Researcher: This site on an alpha/beta hydrolase from Xanthomonadales mixes greasy, largely helical surfaces with serines, histidines and an arginine. A nanobody has to cover the former without burying polar groups unpartnered.

The target sequence is: MRGFAMGMLARRFQAAGFRTKVFEYASLAHGADRSAERLGESLRQLSDGGGAVHLVGHSLGGLVALLATVDQSLPGRTICLGSPLLGSEAARRVAKFASWTMGESGDRLIAGLDHWRGPREVGVIAGRLPYGLAQVLGGFGDDNDGTVRVAETQLPGIQDHLVLPASHSGLVFSQDVANASVGFLRTGRFAFGSR

The starting nanobody is: QVQLQESGGGLVQAGGSLRLSCKASGIPLIGADVTWYRQAPGKERELVALIDEARQTSTVDSVKGRFTISRDNVQNTVYLEMNNLKPEDTAVYYCNALFELFGIDYWGQGTQVTVSS

Modelled complex:
Amino acid sequence: MRGFAMGMLARRFQAAGFRTKVFEYASLAHGADRSAERLGESLRQLSDGGGAVHLVGHSLGGLVALLATVDQSLPGRTICLGSPLLGSEAARRVAKFASWTMGESGDRLIAGLDHWRGPREVGVIAGRLPYGLAQVLGGFGDDNDGTVRVAETQLPGIQDHLVLPASHSGLVFSQDVANASVGFLRTGRFAFGSR
Amino acid sequence: QVQLQESGGGLVQAGGSLRLSCKASGIPLIGADVTWYRQAPGKERELVALIDEARQTSTVDSVKGRFTISRDNVQNTVYLEMNNLKPEDTAVYYCNALFELFGIDYWGQGTQVTVSS
Repeated sequence: MRGFAMGMLARRFQAAGFRTKVFEYASLAHGADRSAERLGESLRQLSDGGGAVHLVGHSLGGLVALLATVDQSLPGRTICLGSPLLGSEAARRVAKFASWTMGESGDRLIAGLDHWRGPREVGVIAGRLPYGLAQVLGGFGDDNDGTVRVAETQLPGIQDHLVLPASHSGLVFSQDVANASVGFLRTGRFAFGSR
Repeated sequence: QVQLQESGGGLVQAGGSLRLSCKASGIPLIGADVTWYRQAPGKERELVALIDEARQTSTVDSVKGRFTISRDNVQNTVYLEMNNLKPEDTAVYYCNALFELFGIDYWGQGTQVTVSS
């Protein structure tokens, strides 16, 4: 399923003139930090051809993308879609009774980051349709995509932030998200209609 | 323990109908993207239908209009309604539940669907 959903997003970037490659996690055997090391190695290889290599990460993948690029200056922009960059309340609640379901990324998901200090310009898109895991975890009480709160995506130091009417998985399927993402990759700002 | 269990498969005549179920235990499906796959003998596994946490659905063209995916979050179950079945729908049908936040998915064991002419 991850490959199918990311393939749809990749086709939209391809239609906008980007060449795309999907980076997949092997399994639960790798935590977020180890996945970031592997992504960093792939980025160095791709950058040998010259030019910028952009990153788009969904959910945990956005956190992985930031971890992979915080200490390296290879050119490109990064977009995080519905990523709990400041830490995940959903992950914290699951850890109380079902931590085995979180895999090795659980501690990083709970902790998050405090500030973006890497060289890349980072854009973040959050969703505000609250359908998902939060419905059985007791809700959040503020804008969220059903899994990740908007507040959890507002990492200090990022270049731009946008909220759209999408659920957590809906961020990957949304044409509006894809269009805004293309705008950010091109200009460093989200190209939303009110501009 | 997290477990997905498919049921509802069997032998049916062409033009018939079946309803597959994917019931989860050990984790609520409400936060998952659930996908039905199928694999016929000698062929690669292929996606059939998907439903996300907001109940948005997608189906492949070969089953569009014949198969409907739905979810019942109270029963922790996802269904595949299969109508107007054809012999080429014969396969083992698998359920996959993906939890994007954790980067983890779970698979069921599969249920056989056989459509005779």

Modeller: Numbering runs sequentially along each chain, without an antibody scheme. All structures and outcomes here are computed predictions, untested by experiment. Each variant is built on the current lead and compared with it.

Researcher: What do the binder mutations I30R and L98F do?

Modeller: Together they are predicted to be harmful, so neither is kept. In CDR1, I30 lies against target G132, Q135 and V136, and arginine loses G132. In CDR3, F98 touches target M1 and R2 as leucine does. Despite contacts gained elsewhere, a charge beside valine may fit poorly, or the ring may be too bulky.

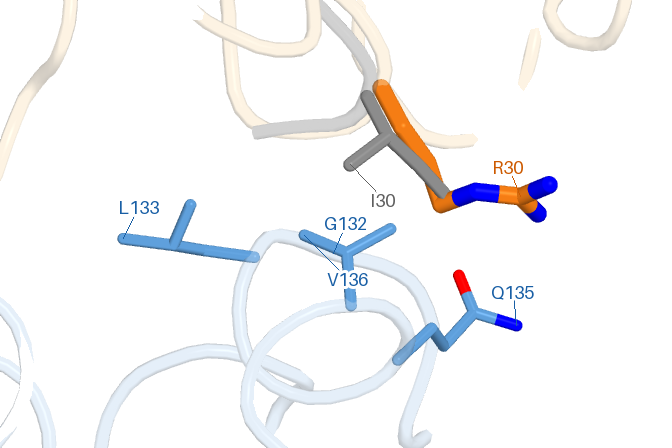
I30R, with the old side chain gray, the new one orange, and target G132, L133, Q135 and V136 blue. Each close-up shows one of several predicted models, with close polar atoms joined by dashes; the text counts only contacts that most of the models share.

Researcher: How about T35F with L101W?

Modeller: That variant is predicted to be very harmful and is dropped. Binder T35 rests on target M1, while binder L101 sits against target P84 and T147, its backbone hydrogen-bonded to S59. The variant cannot be placed reliably, so crowding by the larger rings is only an inference.

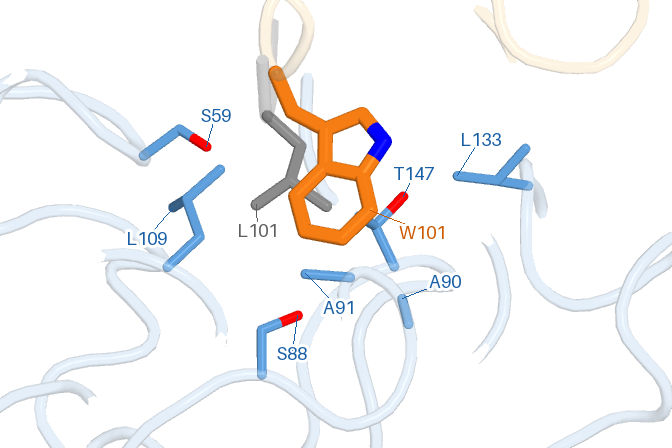
L101W among target S59, A91, L109, L133 and T147.

Researcher: And P28M with Y106P?

Modeller: The pair is predicted to be harmful, and the starting design stays. Binder P28 contacts target V136, and binder Y106 grazes target T101. No dependable arrangement emerges afterwards. Proline restricts the backbone, so removing one from CDR1 and adding another to CDR3 might reshape the loops.

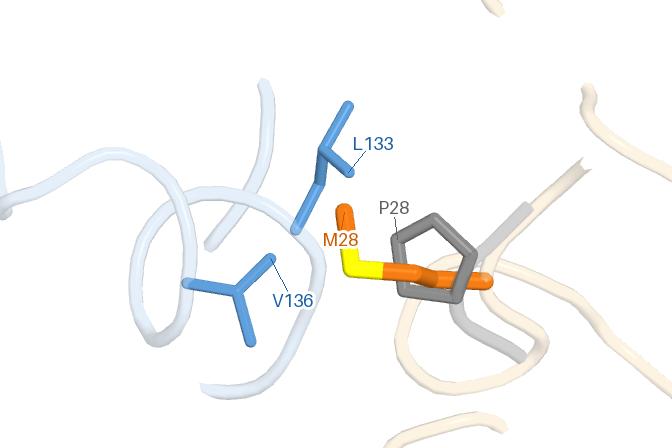
P28M beside target L133 and V136.

Researcher: What does S58F do?

Modeller: It is predicted to be helpful and joins the current lead. The CDR2 serine hardly reaches target F4, whereas phenylalanine settles against it, and binder L50 gains target F173. An aromatic ring probably covers this hydrophobic patch better than a small hydroxyl.

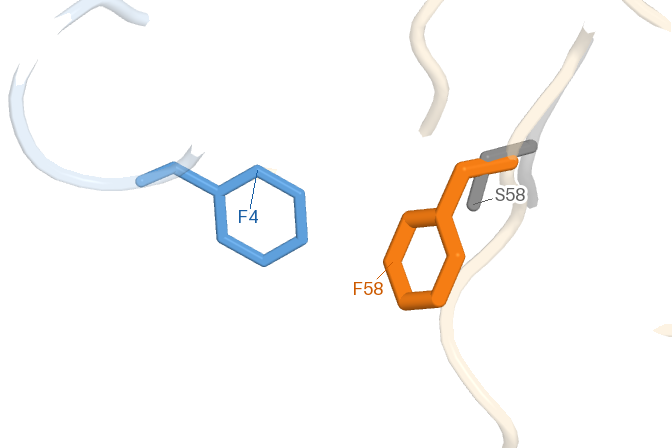
S58F beside target F4.

Researcher: What about D33I and A54R?

Modeller: They are predicted to be harmless but bring no gain, so neither is kept. In CDR1, I33 still touches target M1 and S169 but lacks aspartate's hydrogen bond to S169. In CDR2, R54 keeps target Y131 and adds S167. Hydrogen bonds appear elsewhere while binder L50 loses target F173, so gains and losses may cancel.

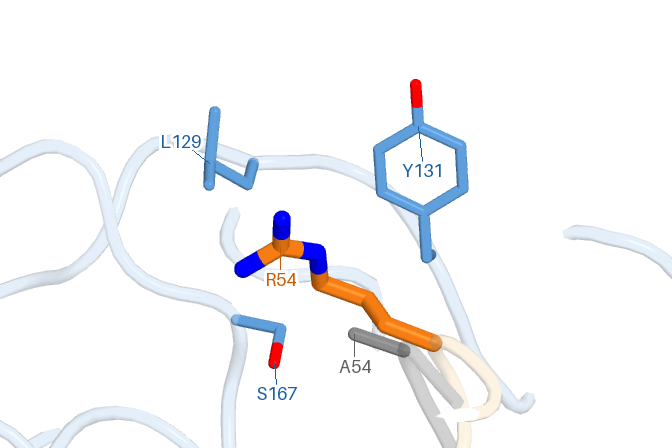
A54R with target L129, Y131 and S167.

Researcher: How does E53Y fare?

Modeller: This mutation is predicted to be severely harmful, so glutamate stays. Binder E53, in CDR2, lies against target G132 and S169, hydrogen-bonding to the S169 side chain and the backbone of H168 and S169. Tyrosine gives no trustworthy complex, probably because a bulky phenol cannot reproduce the carboxylate's network.

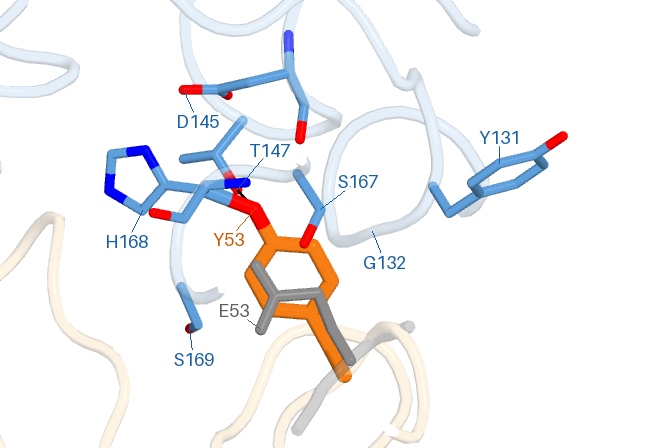
E53Y near target Y131, G132, S167, H168 and S169.

Researcher: And G26L with L98I?

Modeller: The predicted effect is neutral, and the current lead stands. Binder position 26 only brushes target W100 either way. Binder I98 retains leucine's contacts with target M1 and R2, suggesting that a similar aliphatic side chain serves equally well.

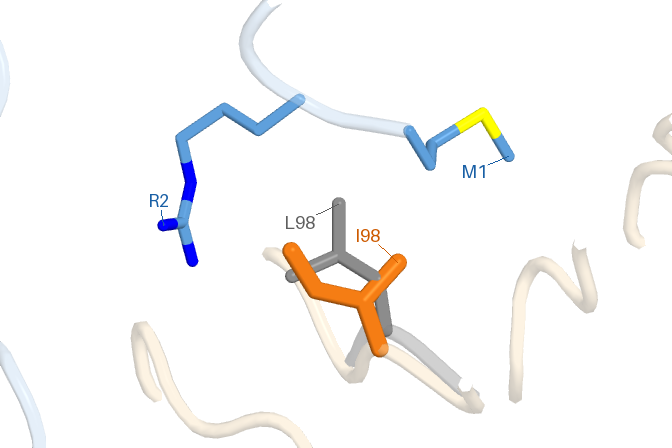
L98I beside target M1 and R2.

Researcher: What happens with L101Y and G103Y?

Modeller: They are predicted to be highly harmful together and are discarded. Binder L101 nestles against target P84 and T147, while binder G103 skims target Y25, S27 and L60. The variant's placement is uncertain; the added rings may overfill the space around CDR3.

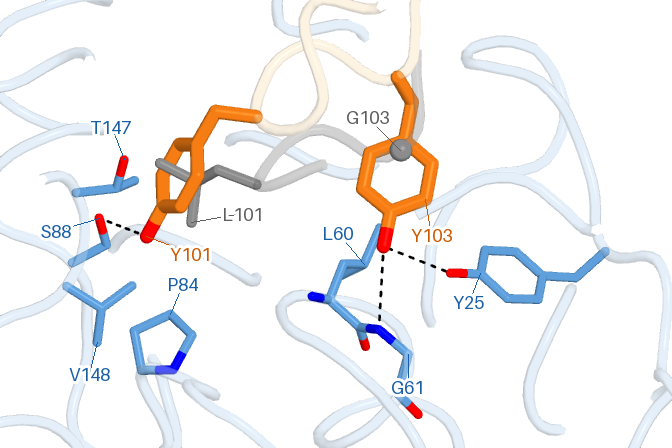
L101Y and G103Y with target Y25, L60, P84 and T147.

Researcher: What if I30R comes with L98Y?

Modeller: That combination is predicted to be harmful and is set aside. Binder R30 keeps target Q135 and V136, but binder Y98 loses target M1, holding only R2. Both I30R variants also put a ring at 98, so the effects of charge and bulk cannot be separated.

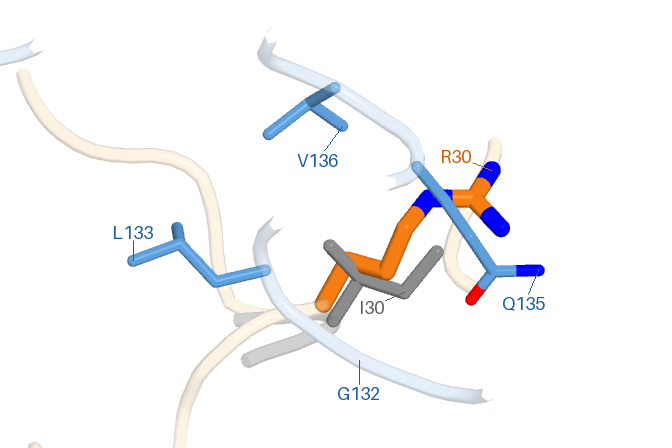
I30R near target G132, L133, Q135 and V136.

Researcher: How about I104V?

Modeller: It is predicted to be harmless, without displacing the current lead. The CDR3 isoleucine only grazes target L28, T101, M102 and G103, and valine rests on L28. The missing carbon apparently matters little.

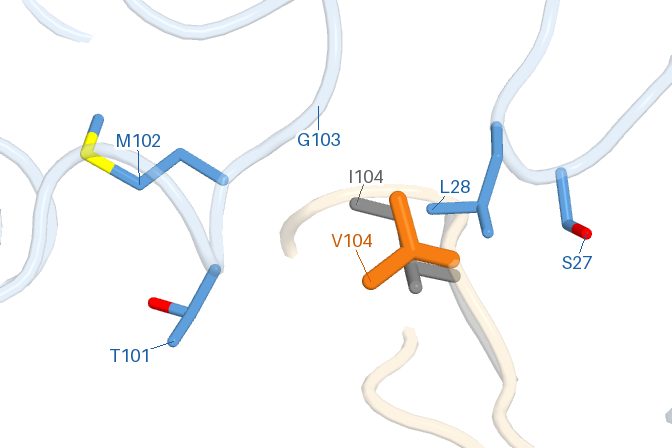
I104V near target L28, T101 and M102.

Researcher: And I104W with D105S?

Modeller: This variant is predicted to be neutral and is not adopted. Binder W104 leans on target V94 and T101, hydrogen-bonding to the latter's backbone. Binder position 105 loses its faint touch on target S27, and binder E100 loses a backbone hydrogen bond to target S59, perhaps offsetting the gains.

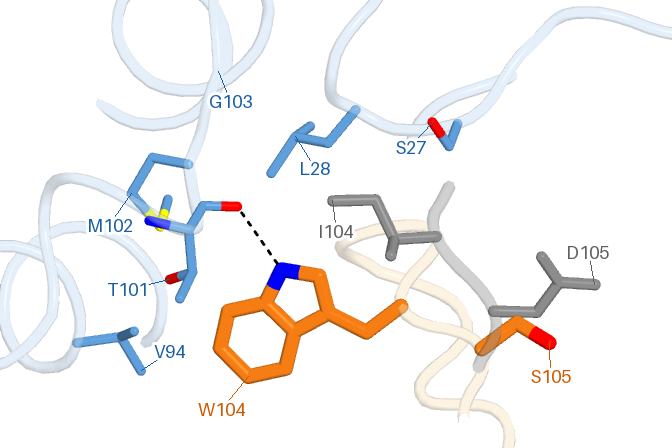
I104W and D105S with target S27, L28, V94 and T101.

Researcher: What do D52L and Q56E do?

Modeller: The pair is predicted to be helpful, and both CDR2 mutations enter the current lead. Binder D52 contacts target S169; leucine also reaches F173, and binder F58 shifts from target F4 to F173. Binder position 56 makes no lasting contact either way. A hydrophobic cluster is a plausible explanation, though neither mutation is isolated.

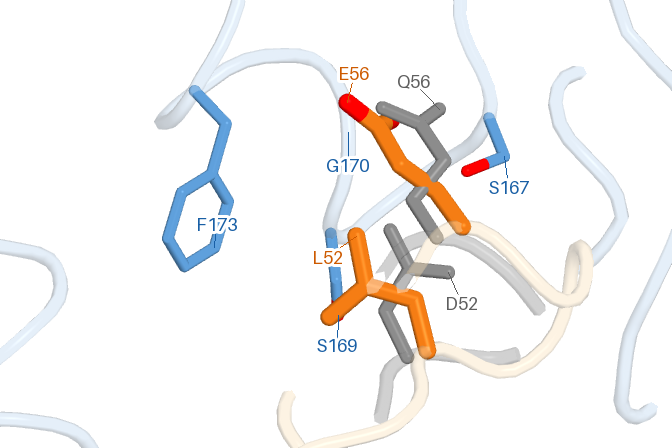
D52L and Q56E with target S167, S169, G170 and F173.

Researcher: What about D33E?

Modeller: It is predicted to be harmless but no improvement, so aspartate stays. Binder D33 contacts target M1 and hydrogen-bonds to S169, whereas glutamate merely brushes them. Binder E53 also loses its bond to the target H168 backbone. The contacts do not explain why this costs so little.

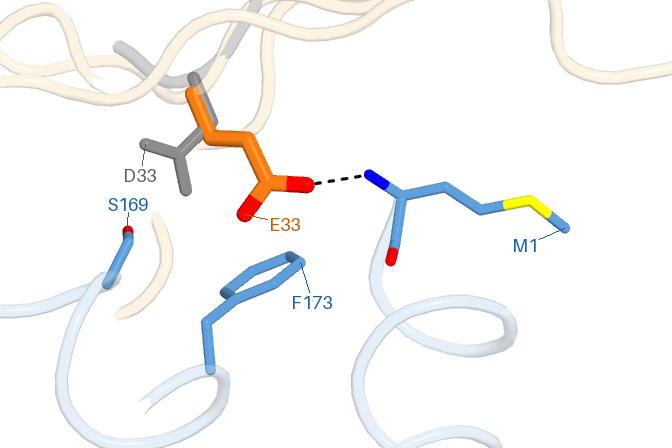
D33E beside target M1, S169 and F173.

Researcher: And E100V with G103E?

Modeller: These CDR3 mutations are predicted to be helpful together and are carried forward. Binder position 100 trades target H58 for H168. Where binder G103 hardly meets target R2 and S27, glutamate lies along target Y25 and L60 and hydrogen-bonds to Y25. Binder T35 and L47 also gain target M1. Relocating the carboxylate may give it a better partner, but the credit belongs to the pair.

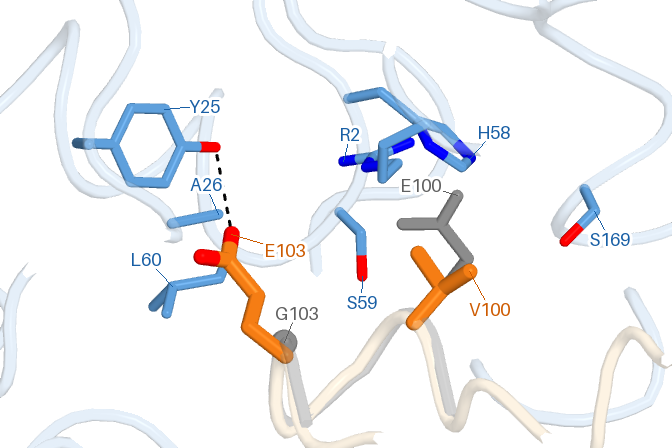
E100V and G103E with target R2, Y25, H58 and L60.

Researcher: How do I30L and L101K fare?

Modeller: They are predicted to be very harmful, leaving the current lead unchanged. Binder I30 contacts target Q135 and V136, and binder L101 contacts target P84, L109 and T147. No reliable complex results. Burying lysine's charge in largely nonpolar surroundings could be costly, though I30L may contribute.

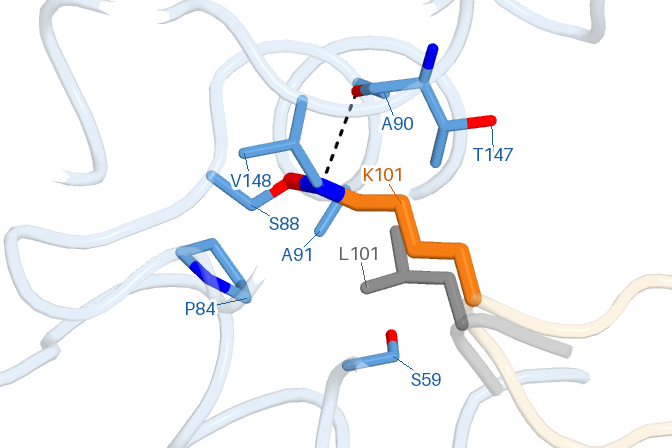
L101K among target S59, P84, A91 and T147.

Researcher: What about L52K with Y106D?

Modeller: That variant is predicted to be strongly harmful and is dropped. Binder L52 sits against target S169 and F173, while binder Y106 lightly touches target W100 and T101. The new side chains cannot be placed with confidence, but either charge may be ill suited to its aromatic neighbour.

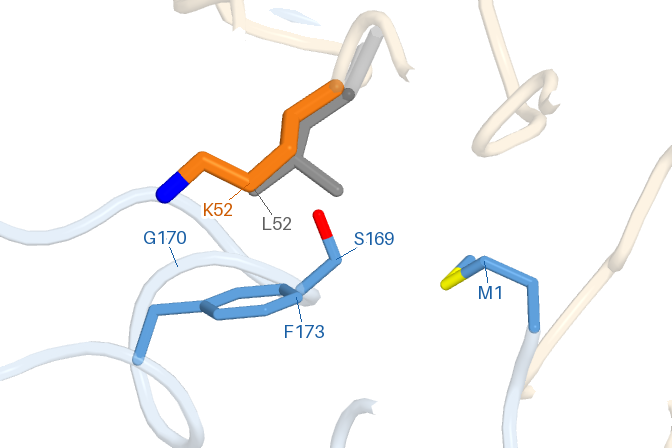
L52K near target M1, S169, G170 and F173.

Researcher: Which design comes out best overall?

Modeller: The one carrying D52L, Q56E, S58F, E100V and G103E. It is predicted to be far better than the start, with a confidently modelled interface.

Its sequence is: QVQLQESGGGLVQAGGSLRLSCKASGIPLIGADVTWYRQAPGKERELVALILEARETFTVDSVKGRFTISRDNVQNTVYLEMNNLKPEDTAVYYCNALFVLFEIDYWGQGTQVTVSS

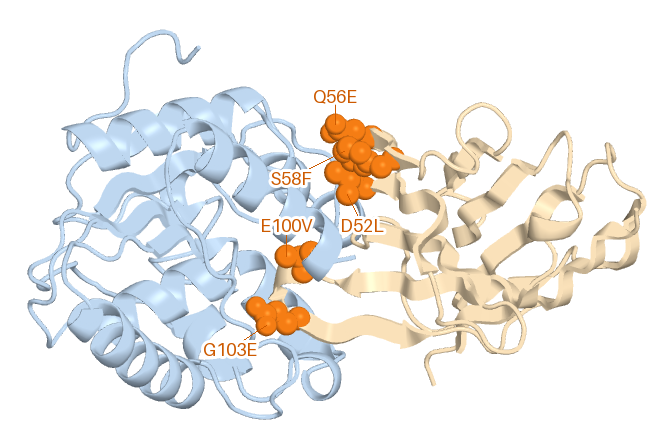
The final complex, with the target pale blue, the binder pale orange and side chains that differ from the start as orange spheres.

Researcher: So what does this target want from a binder?

Modeller: The predictions favor hydrophobic cover around well-paired polar groups. Binder L52 and F58 cover target F173, binder L47 and L50 cover target F4, and an aliphatic residue at binder position 98 meets target M1 and R2. In CDR3, V100 meets target H168, L101 fits against target P84, L109 and T147, and F102 lies among target A91, V94 and M102. The favored polar contacts run from binder E53 to target S169 and from binder E103 to target Y25. Binder positions 33 and 104 appear tolerant.

The predictions disfavor tyrosine at binder position 53. Judging only from paired mutations, they also argue against rings at 35, 98, 101 and 103, positive charges at 30, 52 and 101, and proline or aspartate at 106.